A nanobody against a bacterial cytotoxin

The binder, a nanobody, covers a surface of this bacterial cytotoxin where strands meet helices and hydrophobic side chains lie among charged ones. Structures and binding outcomes alike are model predictions, not experimental findings.

Target: MSILRLKMSDETADLIRSLHPDIKRKIKAALQTVLSDPLSGKALKDELEGLQSFKVGKFRVIYKTTKDKGVIEVVTIGPRKTIYEETFRLLKRGKL

Starting binder: EVQLVESGGGLVQAGGSLRLSCVASGIDIDLKQMAWYRQPPGNERDWVATIFLSSTEYADSVKGRFTVSRDNAKNTLYLQMNSLEPEDTATYYCWDFNHKIWGQGTLVTVSS

Predicted structure:
Amino acid sequence: MSILRLKMSDETADLIRSLHPDIKRKIKAALQTVLSDPLSGKALKDELEGLQSFKVGKFRVIYKTTKDKGVIEVVTIGPRKTIYEETFRLLKRGKL
Amino acid sequence: EVQLVESGGGLVQAGGSLRLSCVASGIDIDLKQMAWYRQPPGNERDWVATIFLSSTEYADSVKGRFTVSRDNAKNTLYLQMNSLEPEDTATYYCWDFNHKIWGQGTLVTVSS
């Protein structure tokens, strides 16, 4: 049986654990949605092509799905205002 | 260092119940996708159940009889096994998809 697997760094998990309870609950629900339906996030364009963004209020969950391996990698999570620049920075450093 | 330690196995008659535990150390399982696998004698490991947060999935052979759950305060994963059948006889393993770590296993023997 093929099972989608969700990967997340300990740093990202710790970030989620530190969030205000209201947003933390919504982010946890969003991660469950992404695991069950990886296409539910918005496909990113241009330099960020291949990544998807799931909206959670003022926050975004950035993830990448490697379908031939059945893996969903949570790349980063953060406020809408800064998340795409942070993601681009990670991409330029080869961290994606 | 990440470690997973299974317990709760034993000998049980068909139709009986057991609850397995997997205590994790070195990681916090709350945001990690965890699973139970089993290895029947002389066979390969088979997937049993997966849990991520409140989302669960089960192999067809155990649906309705087994329940996976977790207690984040105790950093412990559980497998409640009801209506056990001799075919459920196996060594049961806890698995962490993120760190790719197995526990040592706990043996469940179901007698007819």

Numbering is sequential along each chain, with no antibody scheme. Each trial changes the incumbent, the best design so far, and is compared with it.

Q: What do D30N, L31F and Q33R, all in CDR1, do to binding?

A: They are predicted to impair it greatly. The binder's Asp30 forms a salt bridge with target Lys28, its Leu31 rests on the helices, and its Gln33 hydrogen-bonds to the target's backbone. The variant has no reliable pose, and no single change can be blamed.

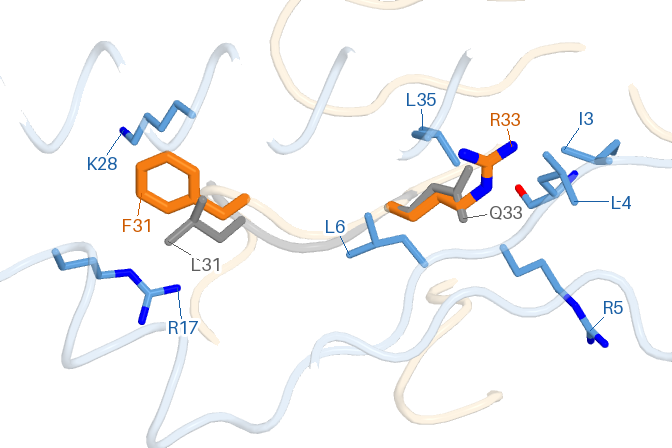
L31F and Q33R laid onto the earlier pose near target Arg5, Arg17 and Lys28, with old side chains gray, new ones orange and target residues blue. Each close-up shows one of several predicted models, with close polar atoms joined by dashes; only those that persist from model to model count as bonds in the text.

Q: Does Q33T alone tend to improve or spoil binding?

A: It improves predicted binding greatly and is carried forward. Like glutamine, threonine lies against target Arg5 and hydrogen-bonds to the Leu6 backbone, though the bond to Leu4 goes. The binder's Leu31 and Phe52 now reach target Met8, and its Phe97 reaches Val71, so the shorter side chain may let the surfaces settle closer.

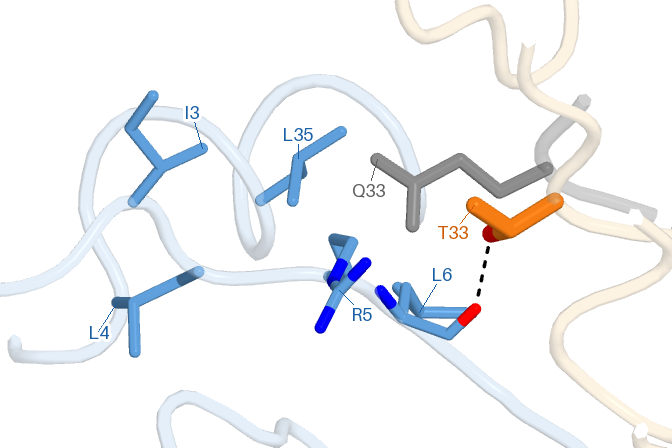
Q33T with target Leu4, Arg5 and Leu6.

Q: Do T33E, F97Y and N98A bring about stronger binding?

A: No, predicted binding weakens sharply, and the pose becomes uncertain. The binder's Thr33 and its CDR3 residues Phe97 and Asn98 all hold the target strand around Arg5 and Lys7. Alanine cannot make side-chain hydrogen bonds, and the other replacements are larger, but their effects cannot be separated.

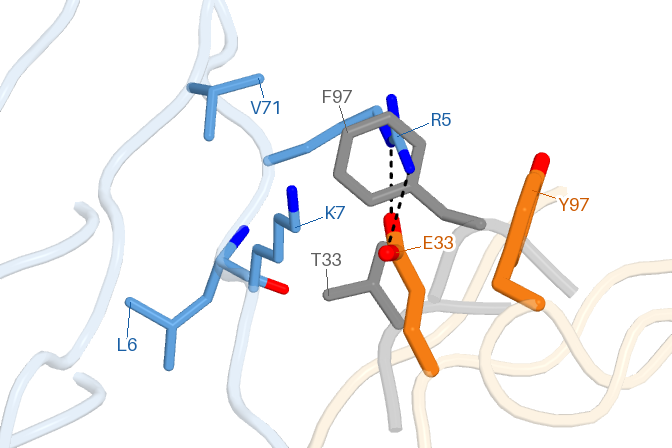
T33E and F97Y with target Arg5, Leu6, Lys7 and Val71.

Q: The variant with D28L, E57N and K100D binds better than the incumbent. Agree or disagree?

A: Agree, it is predicted to bind better, and all three changes stay. In CDR1, Leu28 loses aspartate's salt bridge to target Arg17 but keeps the packing and backbone hydrogen bond, while the binder's Asp30 switches from Lys28 to Arg17. Binder position 57 still touches target Ile3, and position 100 still has no lasting contact. The binder's Trp95 and Phe97 gain target Arg5 and Leu6, respectively. The credit belongs to the set.

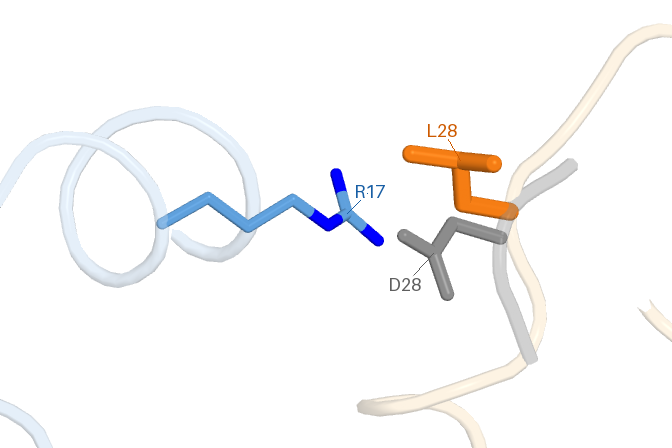
D28L with target Arg17.

Q: Does binding get worse or better with T33R, L53Q and F97Y?

A: Much worse, the prediction says, with no dependable pose. Arginine at binder position 33 would bring bulk and positive charge beside target Arg5, and glutamine replaces a CDR2 leucine lying against target Lys28 and Gln32. Either could add to any effect of the tyrosine.

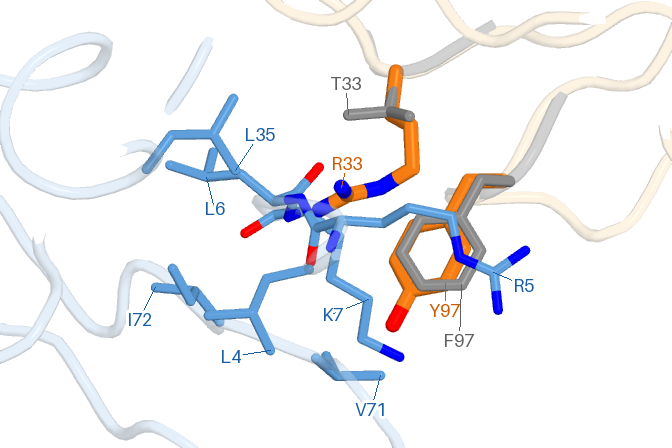
F97Y and T33R laid onto the earlier pose near target Arg5, Leu6, Lys7 and Val71.

Q: What does F97Y do by itself?

A: It impairs predicted binding. The binder's Phe97 touches target Arg5, Leu6, Lys7 and Val71, whereas tyrosine keeps only the two basic residues, and the binder's Trp95 loses Arg5. The added hydroxyl probably fits poorly at this partly hydrophobic spot.

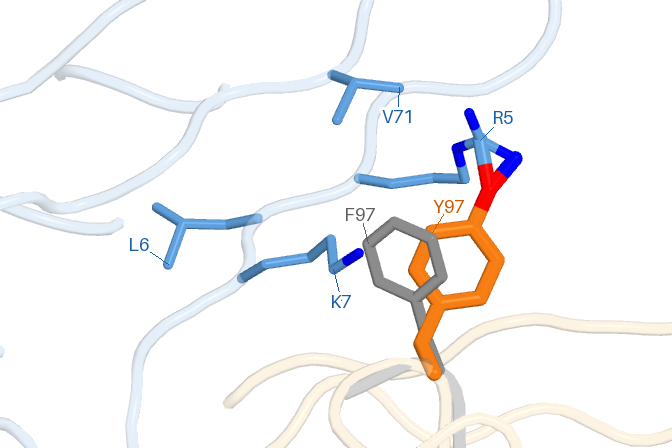
F97Y with target Arg5, Leu6, Lys7 and Val71.

Q: Do L28W, L53S and S54N tend to improve or spoil binding?

A: They spoil it badly in the model. The binder's Trp28 still lies on target Arg17, but without the backbone hydrogen bond. In CDR2, Ser53 hydrogen-bonds to target Gln32 but gives up leucine's contact with Lys28, and Asn54 only grazes Gln32, which serine held by hydrogen bonds. The binder's Lys32 also releases the target's Met8 backbone. Together these losses plausibly outweigh the new bond.

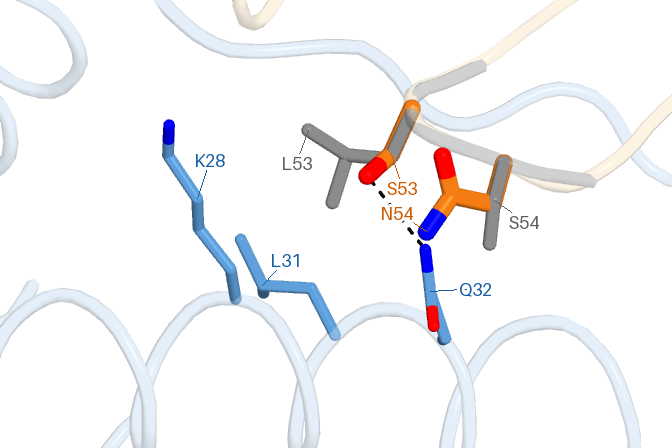
L53S and S54N with target Lys28, Leu31 and Gln32.

Q: Do L28S, L53F and F97G give stronger binding than the incumbent's?

A: No, computed binding is far weaker, and no trustworthy pose emerges. The binder's Leu28, Leu53 and Phe97 all press against the target. Glycine removes the ring that covers target Leu6 and Val71, a likely cost, though it is not tested alone.

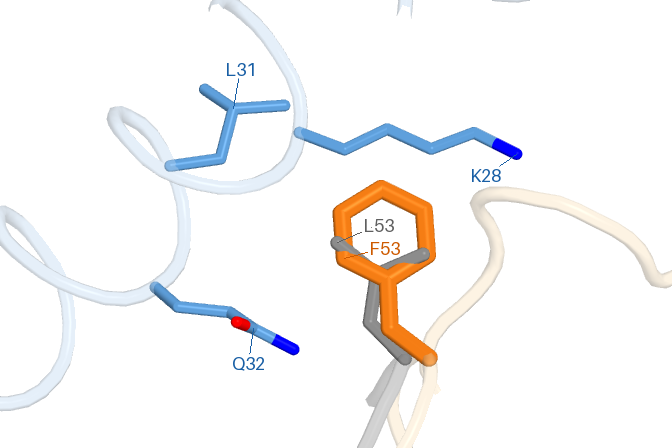
L53F with target Lys28, Leu31 and Gln32.

Q: F52E makes a better binder. Agree or disagree?

A: Disagree; it is predicted to bind far worse. The binder's Phe52, in CDR2, sits among target Leu6, Met8, Leu31 and Leu35, and with glutamate the model cannot settle on a pose. Burying a charge in this hydrophobic patch would mean shedding water with no partner to compensate.

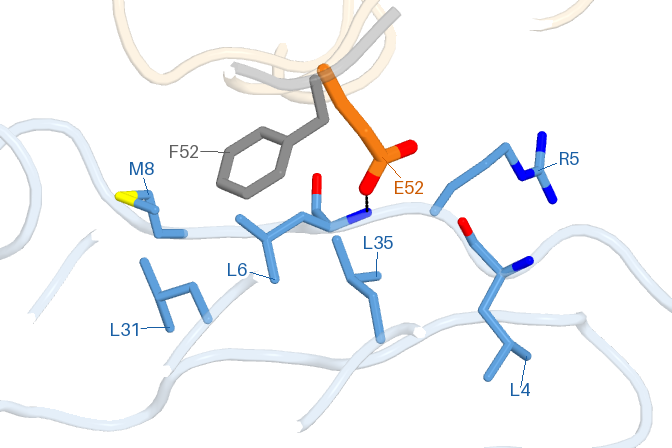
F52E with target Leu6, Met8, Leu31 and Leu35.

Q: Is binding worse or better with L53V, S54F and F97Y?

A: Worse, by prediction. The binder's Val53 reaches target Gln32 but no longer Lys28. Its Phe54 keeps only the backbone hydrogen bond to Gln32, although its Ser55 adds a bond there. Tyrosine again loses target Leu6 and Val71. Since F97Y is unfavorable alone, this says little about the other two changes.

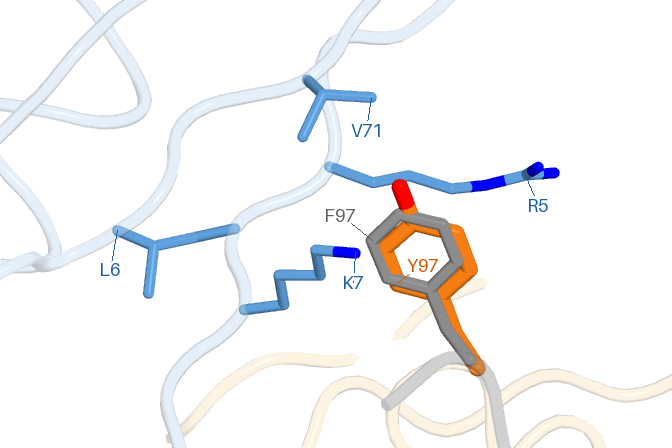
F97Y with target Arg5, Leu6, Lys7 and Val71.

Q: What do L31F, F52Y and F97Y do to binding?

A: They are expected to impair it severely, and the pose is unresolved. All three enlarge binder side chains that touch hydrophobic target residues, with Leu31 and Phe52 sharing target Met8. Crowding or buried hydroxyls could be responsible.

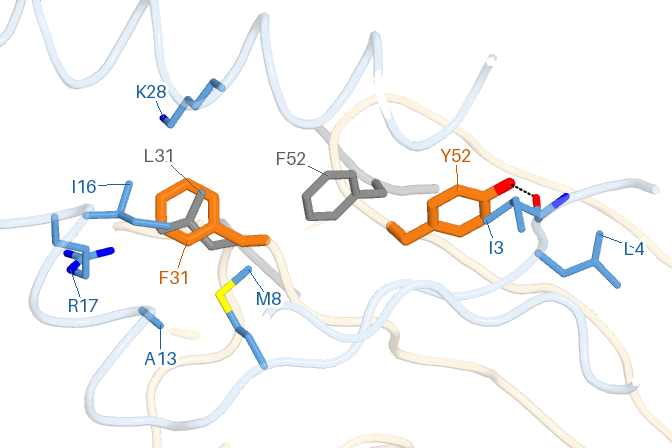
L31F and F52Y with target Met8, Ala13, Ile16 and Lys28.

Q: Do L53G, W95D and F97W tend to help or harm binding?

A: They harm predicted binding greatly, leaving no credible pose. Glycine strips away the binder side chain that meets target Lys28 and Gln32. In CDR3, aspartate replaces a ring lying on target Arg5, and tryptophan needs more room than phenylalanine. Which matters most is unknown.

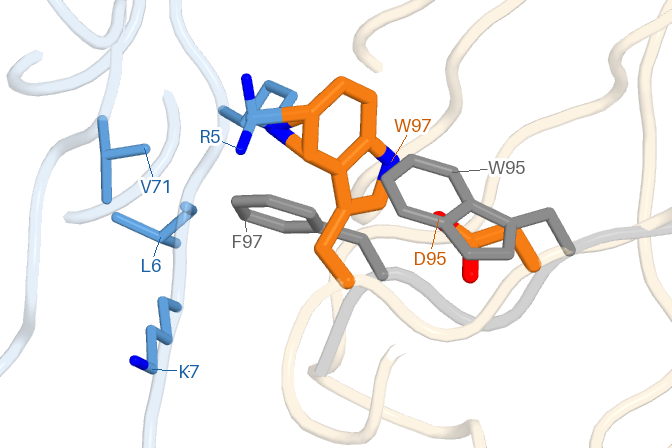
F97W and W95D with target Arg5, Leu6, Lys7 and Val71.

Q: Does F97R bring about stronger binding?

A: No, modelled binding weakens greatly. Where phenylalanine fits closely, arginine only brushes target Lys7, Lys69 and Val71. The binder's Thr50 gains a hydrogen bond to target Arg5, but its Trp95 loses contact. As with tyrosine, hydrophobic packing suffers, and nearby lysines may also repel the new charge.

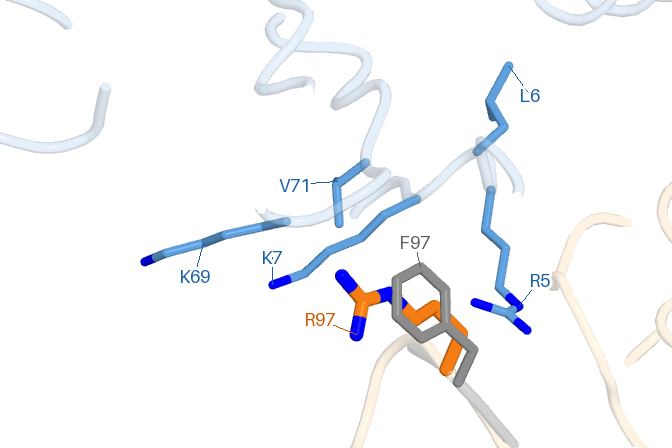
F97R with target Arg5, Lys7, Lys69 and Val71.

Q: K32Y, T50D and S55I together make a better binder. Agree or disagree?

A: Agree, predicted binding improves, and all three are kept. The binder's Lys32 has a salt bridge to target Asp10 and a hydrogen bond to the Met8 backbone; tyrosine instead hydrogen-bonds to Asp10 and covers Met8 and Ala13. In CDR2, Asp50 adds a salt bridge to target Arg5, and Ile55 rests on target Gln32 and Leu35, which serine hardly reaches. Each may contribute, and the gain comes even though the binder's Trp95 loses Arg5.

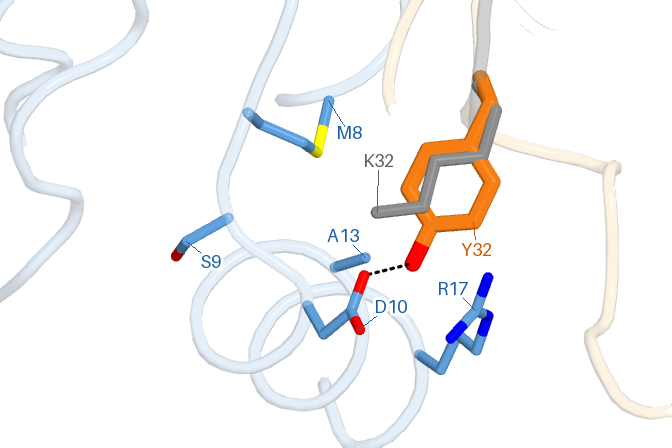
K32Y with target Met8, Asp10 and Ala13.

Q: Does binding get worse or better with L31P?

A: Most likely neither; the prediction is about level, so leucine stays. Proline keeps target Met8 and Ala13 but loses Ile16 and Lys28. The binder's Asp30 moves its salt bridge from target Arg17 to Lys28 and gains a backbone hydrogen bond to Arg17, while its Trp95 regains Arg5. These shifts may offset the loss.

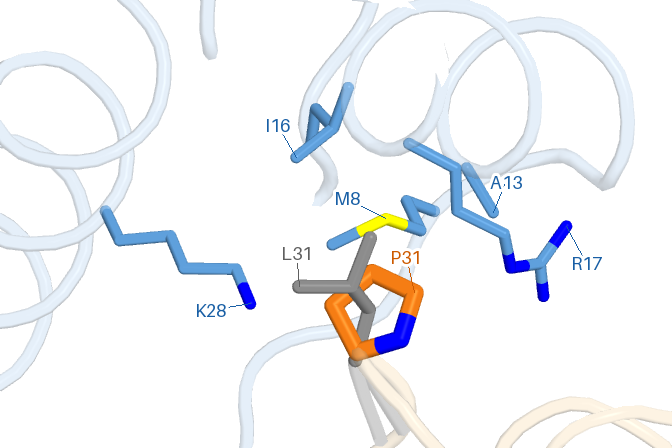
L31P with target Met8, Ala13, Ile16 and Lys28.

Q: What does N57D do to binding?

A: It leaves predicted binding about unchanged, and the incumbent stands. The binder's Asn57 rests on target Ile3, whereas aspartate only skims Met1, and the binder's Trp95 again meets Arg5. This CDR2 position seems to be a tolerant edge of the interface.

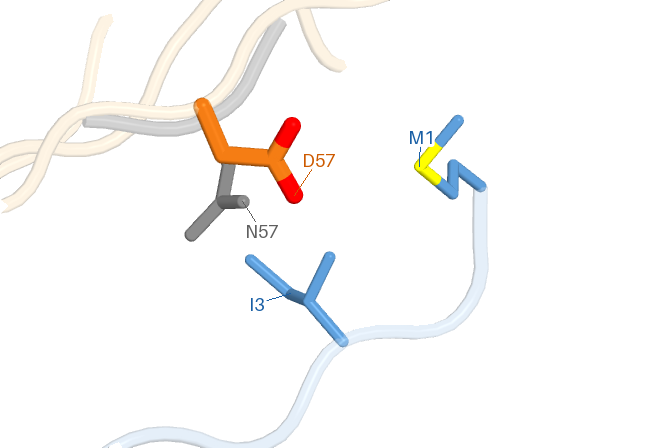
N57D with target Met1 and Ile3.

The best design overall carries D28L, K32Y, Q33T, T50D, S55I, E57N and K100D. It has a confidently modelled interface and is predicted to bind far better than the start.

Final binder: EVQLVESGGGLVQAGGSLRLSCVASGILIDLYTMAWYRQPPGNERDWVADIFLSITNYADSVKGRFTVSRDNAKNTLYLQMNSLEPEDTATYYCWDFNHDIWGQGTLVTVSS

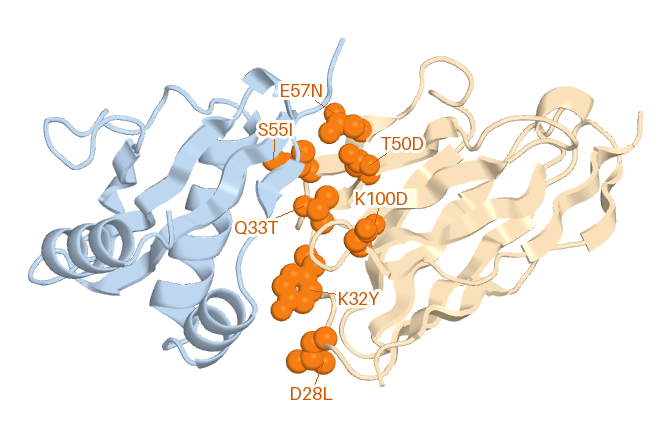
The final complex, with the target pale blue, the binder pale orange and side chains that differ from the start as orange spheres.

The predictions favor phenylalanine at binder position 52, against target Leu6, Met8, Leu31 and Leu35, and at 97, against Arg5, Leu6, Lys7 and Val71. They also favor a compact threonine at 33, beside the target strand. These choices have the clearest support, because single changes test them.

Support for the surrounding binder residues comes from grouped changes: Asp50 pairing with target Arg5, Tyr32 spanning Met8 and Asp10, Leu28 and Asp30 at Arg17, and Leu53, Ser54 and Ile55 around Gln32. Binder position 31 tolerates proline, and 57 tolerates aspartate.

The predictions argue against glutamate at binder position 52 and against arginine or even tyrosine at 97. Long charged side chains at 33 and phenylalanine at 31 are suspect, though they appear only alongside other changes.